Ranking antibody variants against a Bacillaceae 4'-phosphopantetheinyl transferase domain

A cysteine at the end of a helix marks the middle of this site, with charged helical residues on one side and a loop leading to a hydrophobic patch on the other. The target is a 4'-phosphopantetheinyl transferase domain-containing protein from Bacillaceae, and the binder is an antibody Fv. Every structure here is a model, and every call on binding is predicted from it, not measured.

Target sequence: MKVFGLGVDIVDRERVERLTCKGSITCFIEKWLSTDERKYLETTTNKVELFSIIFSIKEAFIKASSGHVKLKDIKKIRVVMSEGAYSVSYDDFLKNKHCWITTNVFPNYTISSVTIVII

Starting Fv: VH: QITLKESGPTLVKPTQTLTLTCTVSGFSLTEYNVHWIRQPPGKALEWLGVIFTSGRAAYNAAFMSRLTITKDNSKNQVVLTMNNMDPVDTATYYCARTTVFNPPFDYWGQGTLVTVSS VL: DIQMTQSPSSLSASVGDRVTITCKASQDIDNFLAWYQQKPGKAPKLLIYDAKKRYTGVPDRFSGSGYGTDFTFTISSLQPEDIATYFCQQVDDLPFTFGQGTKLEIK

Co-folded model of the target and the binder:
Amino acid sequence: MKVFGLGVDIVDRERVERLTCKGSITCFIEKWLSTDERKYLETTTNKVELFSIIFSIKEAFIKASSGHVKLKDIKKIRVVMSEGAYSVSYDDFLKNKHCWITTNVFPNYTISSVTIVII
Amino acid sequence: QITLKESGPTLVKPTQTLTLTCTVSGFSLTEYNVHWIRQPPGKALEWLGVIFTSGRAAYNAAFMSRLTITKDNSKNQVVLTMNNMDPVDTATYYCARTTVFNPPFDYWGQGTLVTVSS
Amino acid sequence: DIQMTQSPSSLSASVGDRVTITCKASQDIDNFLAWYQQKPGKAPKLLIYDAKKRYTGVPDRFSGSGYGTDFTFTISSLQPEDIATYFCQQVDDLPFTFGQGTKLEIK
């Protein structure tokens, strides 16, 4: 098992709250989140928290990709929640790799780390 | 039925602290943000601040030093506190809601006129 | 802060007239603008959002247009129940800011 990359991202809760008040938020959600991620947001009561988790995971994944995944492709990074854990789906880049994801939610911020390993 | 209603004193003396309560019905404060807006007589509406679903608040910088917004989710109440009132703060005060991801105010309270004078 | 300049401040028109109210933003706000109606002693009502979309239950005679900095609100055929104050709001960024309002009267 060999580490391909590690990424960490911290998302400020206050910044996310202010972002959700901007008129552009609807365009942002449509362009940057997958269909499944938008459905998660529609059905959860903790919308700002879930938004922060998804966004921090995507940012951490981009960093862990070491330049192979760009911000312009952020919608293609699919964050999936299953059995209380988060995973990432991203086409050909991940075929021979695994992503290990840790997310911690604090009152003022969310921290996500993504470790990509080669199988 | 979705409603918001402002309550509190209608007359306040200069330097006193104003406390207004917005009581909401028909929706949860855990799912909607609530804002305070005021309108001085004959002037444009002024946005004062918001209380987010989390219980964190954000304020208009012009009022930030003397403004506090809090809420009690179980009582369906949002509370505005404004210190050191001045006659220029005479206005009708409104509360209004937004969804987390929808910026326009879809429901407003009827407002309450607060007069600041000796 | 984004300044919103609304005109006219008051307007008198006859039933059946076409009424036009304008708002100008001090900077580009794309289509992030709302229009409200407020009758005396009543809560404001949302009429138009995203510059041109009618809110649920709003009659067809109310419309909005514009993009960027210049926005227009129109009542195509004025009705007696349309006596109110109308105001715009930018929803682009905090702090939210409002036009001064237009008091509409029937002559």

Antibody residues are marked HC (heavy chain) or LC (light chain). Numbering runs sequentially along each chain and follows no antibody scheme.

In the starting model, that cysteine, target Cys21, touches HC Phe52 and LC Leu94. CDR-H2 meets the acidic face of the helix, CDR-H3 reaches the hydrophobic patch, and the LC lies along the target loop. Each round makes one mutation in the reference, meaning the best design so far.

1. HC Phe52Tyr adds a hydroxyl to a CDR-H2 ring that rests against target Glu17 and Cys21. Predicted binding is diminished by it, and the reference stands. The tyrosine keeps those neighbours and reaches target Arg18, but the pose shifts. HC Asn33 gains a hydrogen bond to target Thr20, while HC Phe101 loses Thr20 and LC Val91 loses its backbone hydrogen bond with target Gly23. Making room for the hydroxyl seems to cost more than the new contacts return.

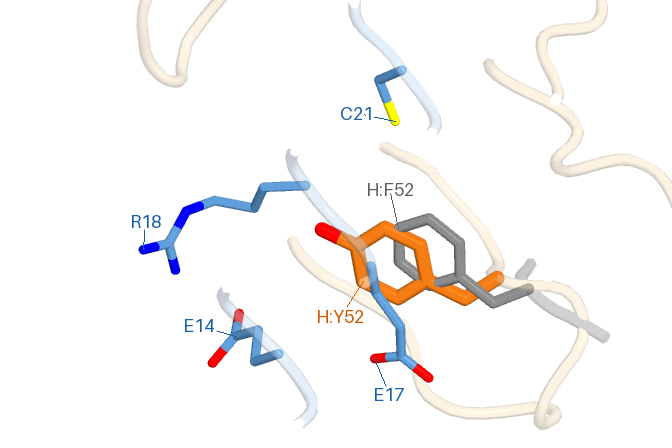
HC Phe52Tyr with target Glu14, Glu17, Arg18 and Cys21, showing the old side chain in gray, the new one in orange and target residues in blue. Only one of the repeated predictions is pictured each time, with dashes for its possible hydrogen bonds; only those that persist from model to model count as bonds in the text.

2. HC Phe52Trp puts a larger ring system in the same spot against target Glu17 and Cys21. The computed call is that binding is down, so phenylalanine stays. Tryptophan also reaches target Arg18 and moves the antibody, again separating LC Phe32 and LC Val91 from target Gly23. With both larger aromatics behaving alike, the likely problem is limited space.

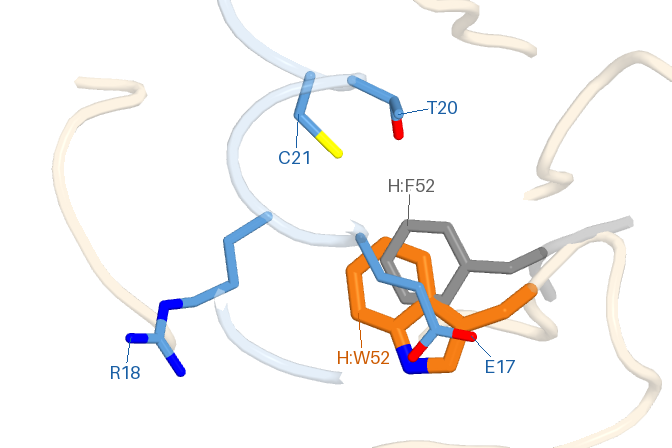
HC Phe52Trp with target Glu17, Arg18, Thr20 and Cys21.

3. LC Phe32Trp enlarges a CDR-L1 ring that lies on target Gly23 and Ser24. The predicted outcome is no real change in binding, and the mutation is not kept. Tryptophan extends to target Cys27, and HC Pro103 picks up target Lys22. There is apparently room here, but filling it earns little.

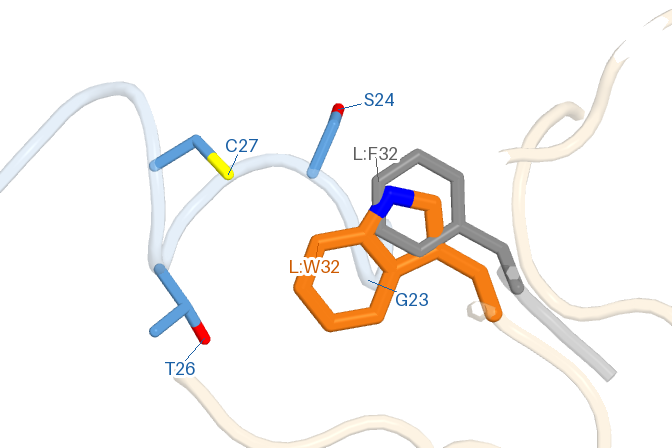
LC Phe32Trp beside target Gly23, Ser24, Thr26 and Cys27.

4. HC Val100Ile adds one carbon to a CDR-H3 side chain that leans on target Lys47. Weaker binding is computed, and valine remains. Isoleucine contacts target Thr20 and Ile29 instead, and the antibody settles differently. HC Phe101 loses target Thr20, while HC Arg56 leaves target Glu14 and comes close to the like charge of target Arg13. The extra bulk probably levers other parts of the interface out of place.

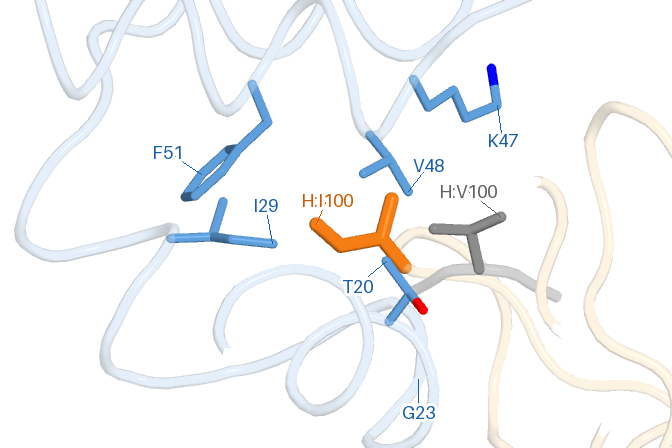
HC Val100Ile among target Thr20, Ile29, Lys47, Val48 and Phe51.

5. HC Phe101Val shrinks the CDR-H3 residue nestled among target Thr20, Ile25, Ile29, Leu41, Lys47 and Phe51. This renders the antibody a far weaker binder in the prediction, and it is dropped. The variant has no reliably modelled placement, so its contacts cannot be read. Valine is hydrophobic too, but presumably too short to fill the space the ring occupies.

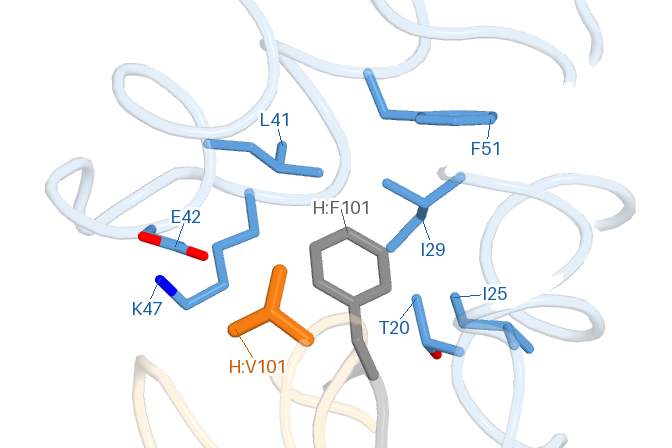
HC Phe101Val with target Thr20, Ile25, Ile29, Leu41, Lys47 and Phe51.

6. HC Glu31Asn shortens and neutralizes a CDR-H1 residue that only grazes target Thr45. The variant is predicted to perform like the reference, which stays. Asparagine makes the same glancing contact, suggesting that the charge does little at this edge.

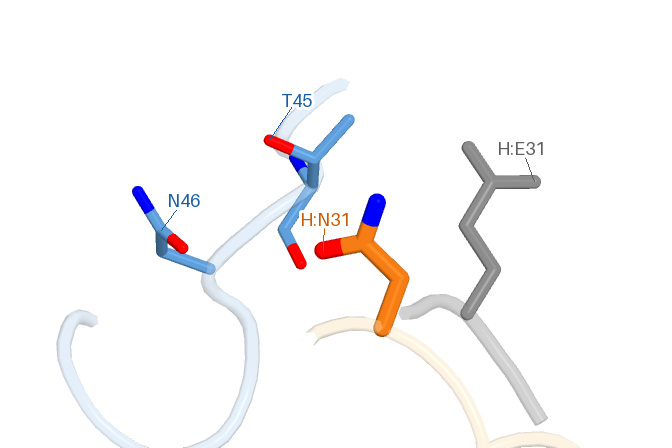
HC Glu31Asn near target Thr45 and Asn46.

7. HC Asn33Tyr places an aromatic ring at a CDR-H1 position with no consistent target contact. Modelled binding is enhanced, and this becomes the reference. Tyrosine hydrogen bonds to target Thr20 and rests against Cys21, while HC Glu31 settles onto target Thr45. Asparagine reaches Thr20 in the shifted poses of rounds 1, 2 and 4, so the longer side chain probably helps by bridging that gap without displacing the antibody.

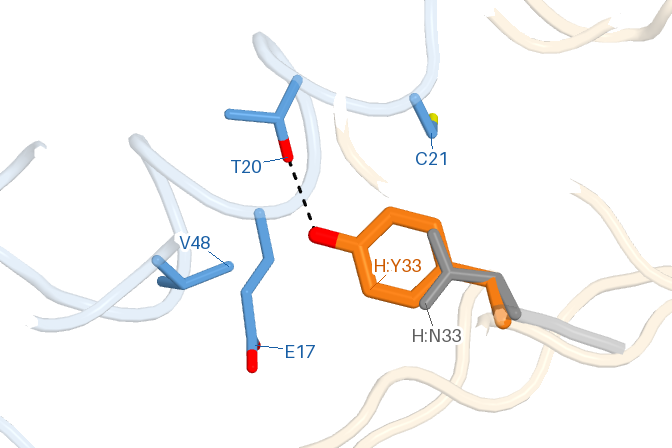
HC Asn33Tyr with target Glu17, Thr20, Cys21 and Val48.

8. HC Asn102Leu puts a hydrophobic side chain where CDR-H3 brushes target Ile25 and Thr26. Predicted binding is flat, and asparagine is retained. Leucine finds no lasting partner, although HC Ser54 gains contact with target Arg13 and LC Asp92 a backbone hydrogen bond with target Gly23. Being next to a hydrophobic patch seems of little use unless the side chain engages it.

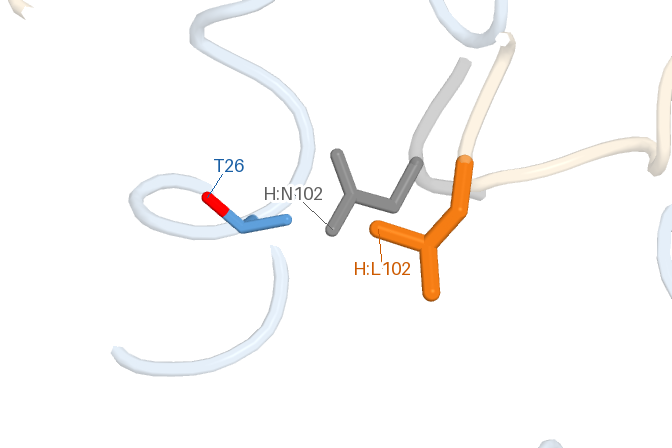
HC Asn102Leu near target Thr26.

9. LC Asn31Glu introduces a negative charge at a CDR-L1 position that has no regular partner on the target. The computed outcome is a gain in binding, and the mutation is carried forward. Glutamate only skims target Cys27, and HC Ser54 meets target Arg13, as it does without benefit in round 8. The contacts do not explain the gain, though longer-range electrostatics might contribute.

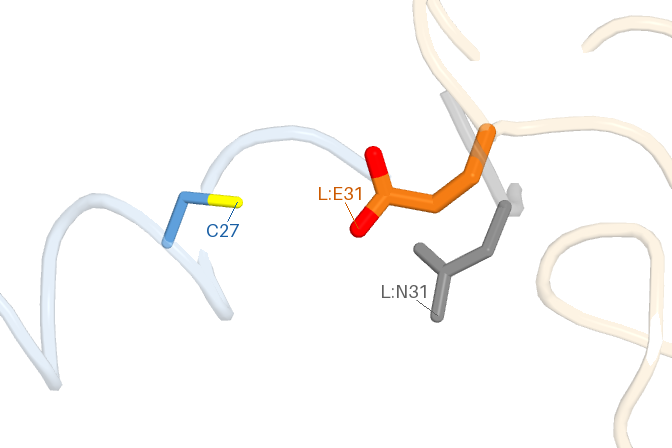
LC Asn31Glu near target Cys27.

10. LC Phe32Asn swaps a small amide for the ring, which in this reference covers target Gly23, Ser24 and Cys27. Binding is computed to be essentially unaltered, so the reference holds. Asparagine keeps only Gly23. Elsewhere, contacts are traded: HC Val100, for example, exchanges packing against target Thr20 for a backbone hydrogen bond. Together with round 3, this suggests that size matters little at LC position 32.

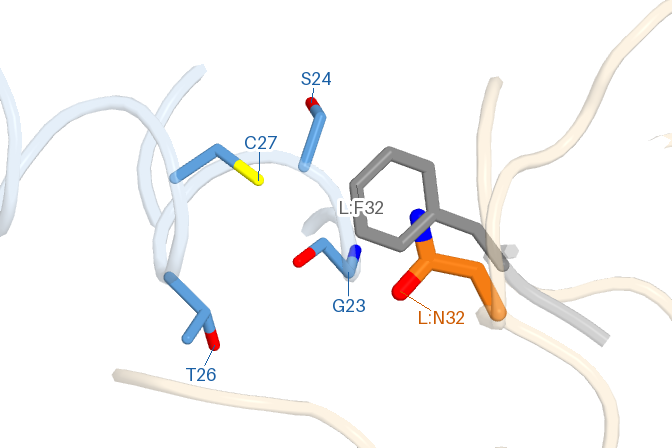
LC Phe32Asn beside target Gly23, Ser24, Thr26 and Cys27.

11. HC Phe52Glu substitutes an acid for the ring now touching target Glu17, Arg18 and Cys21. It leaves the antibody far less able to bind in the prediction, and is discarded. No dependable pose emerges. The mutation likely both removes packing over the cysteine and sets a carboxylate against target Glu17. Of the residues tried here, phenylalanine appears to offer the best combination of fit and nonpolar surface.

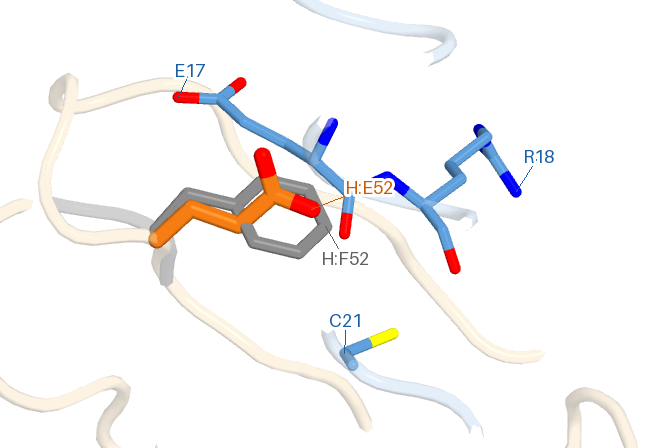
HC Phe52Glu laid onto the earlier design's pose, with target Glu17, Arg18 and Cys21.

12. LC Phe96Tyr adds a hydroxyl to a CDR-L3 ring that contacts target Cys21. The variant is predicted to outperform the reference and replaces it. The ring keeps its packing and now hydrogen bonds to the backbone of Cys21. LC Asp92 gains a backbone hydrogen bond with target Gly23, although HC Phe52 and HC Pro103 give up some packing. Helix ends often leave backbone groups unpaired, which may explain why a hydroxyl pays here while the same substitution costs in round 1.

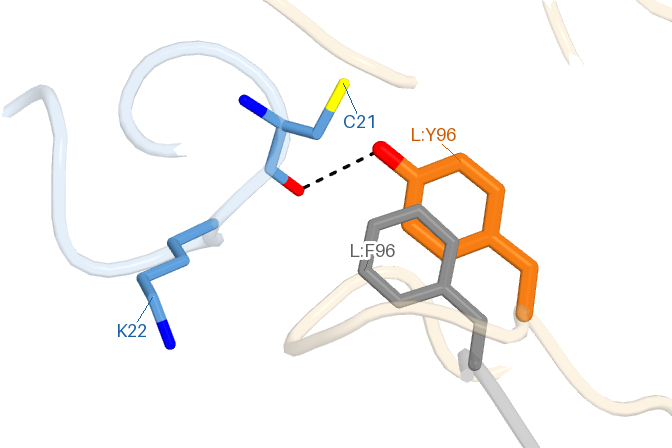
LC Phe96Tyr with target Cys21 and Lys22.

13. HC Arg56Asn replaces a CDR-H2 arginine that currently forms a salt bridge with target Glu14 and a hydrogen bond to target Asn108. Predicted binding is practically unaffected, and arginine stays. Asparagine loses those interactions and hydrogen bonds to target Glu17. Either that compensates, or the arginine's contacts are worth little to begin with.

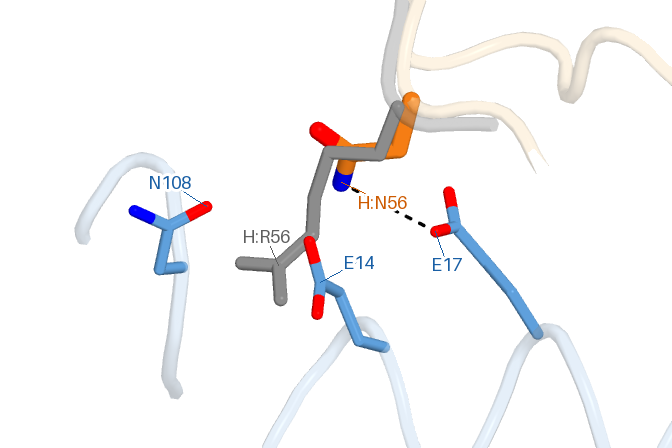
HC Arg56Asn with target Glu14, Glu17 and Asn108.

14. HC Thr99Glu puts an acid at a CDR-H3 position that makes no sustained contact with the target. The modelled call is that binding is up, giving a new reference. Glutamate makes no such contact either. Around it, HC Tyr33 moves its packing from target Cys21 to Thr20, HC Pro103 meets target Ile25, and HC Arg56 forms a salt bridge with target Glu17. An indirect effect on loop shape or overall charge is plausible, but the contacts leave the cause open.

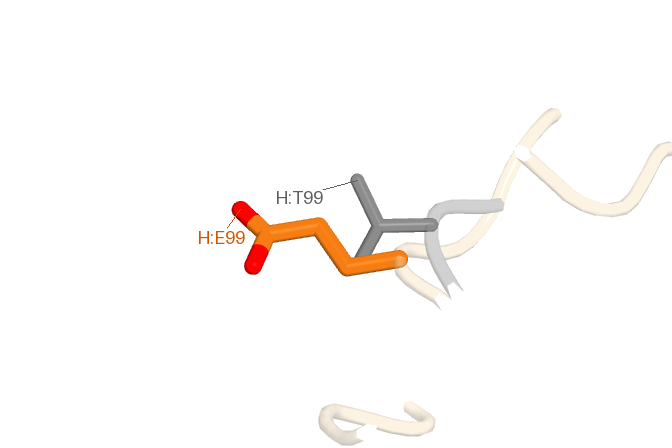
HC Thr99Glu, with no target residue close enough to be drawn.

15. LC Asp93Ser removes a CDR-L3 carboxylate that pairs with target Arg18 and lies against target Lys22. The expected outcome is no real change in binding, so aspartate remains. Serine holds on to neither partner. The salt bridge may do little more than repay the cost of taking its charges out of water.

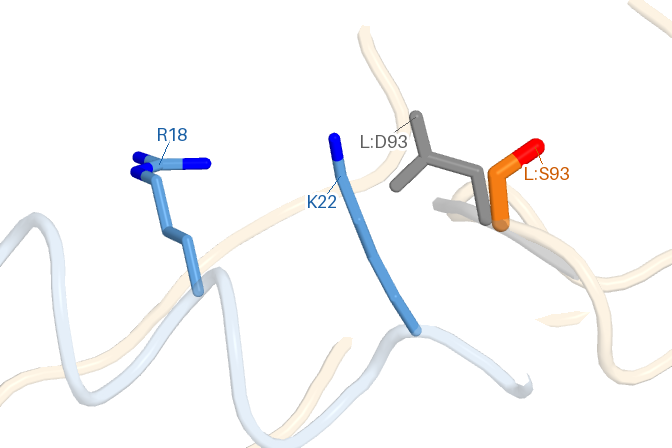
LC Asp93Ser with target Arg18 and Lys22.

16. HC Glu31Gln keeps the length but drops the charge of the residue now resting on target Thr45. Computed binding is about the same, and the reference is unchanged. Glutamine preserves the contact. As in round 6, this position appears not to need an acid.

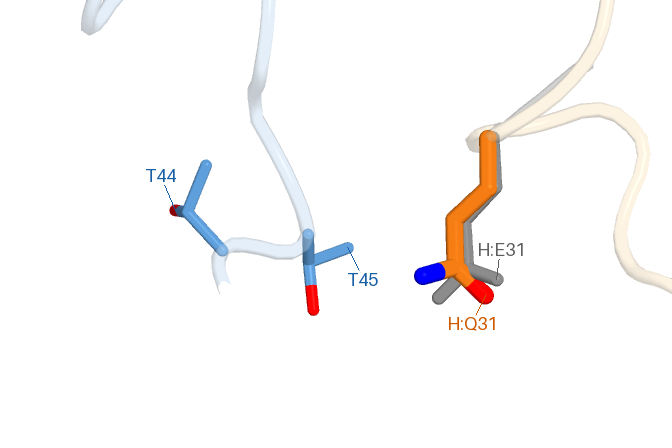
HC Glu31Gln near target Thr44 and Thr45.

17. HC Arg56Gly deletes a side chain that lies against target Glu14, forms a salt bridge with Glu17 and hydrogen bonds to Asn108. The variant is predicted to perform like the reference and is not adopted. Glycine makes no stable target contact, so compensation is a less likely explanation for round 13. The arginine seems to contribute little overall, however well connected it looks.

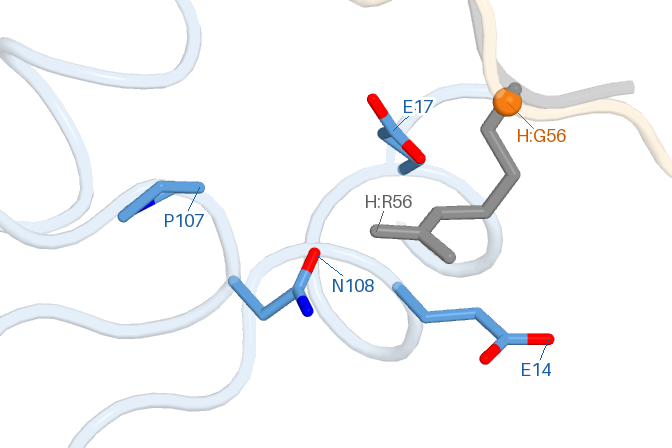
HC Arg56Gly with target Glu14, Glu17, Pro107 and Asn108.

The best design overall is the reference from round 14, carrying HC Asn33Tyr/Thr99Glu and LC Asn31Glu/Phe96Tyr. Its predicted binding ranks far above that of the start, and its interface is modelled with confidence.

Final Fv: VH: QITLKESGPTLVKPTQTLTLTCTVSGFSLTEYYVHWIRQPPGKALEWLGVIFTSGRAAYNAAFMSRLTITKDNSKNQVVLTMNNMDPVDTATYYCARTEVFNPPFDYWGQGTLVTVSS VL: DIQMTQSPSSLSASVGDRVTITCKASQDIDEFLAWYQQKPGKAPKLLIYDAKKRYTGVPDRFSGSGYGTDFTFTISSLQPEDIATYFCQQVDDLPYTFGQGTKLEIK

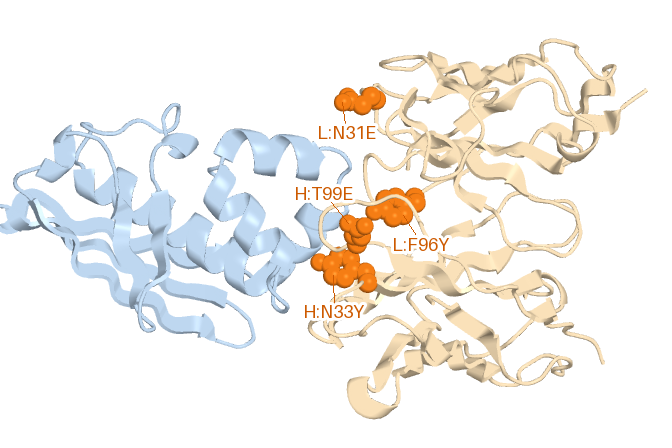
The whole final complex, with the target in pale blue, the antibody in pale orange and side chains that differ from the start as orange spheres.

For this target, the predictions favor an interface carried by well-fitted aromatic rings. They want HC Phe101 in the hydrophobic patch around target Ile25, Ile29, Leu41 and Phe51, and HC Phe52 against target Glu17 and Cys21. Tyrosine is preferred at HC 33 and LC 96, where it can both pack and hydrogen bond, to target Thr20 and the Cys21 backbone respectively. Glutamate is favored at LC 31 and HC 99, for reasons that direct contacts do not establish.

HC 31, 56 and 102 and LC 32 and 93 tolerate the substitutions tried, even where a salt bridge is lost. What the predictions advise against is trading the ring at HC 101 for a small side chain, putting an acid at HC 52, or adding bulk at HC 52 or HC 100, where even one extra heavy atom shifts the modelled pose.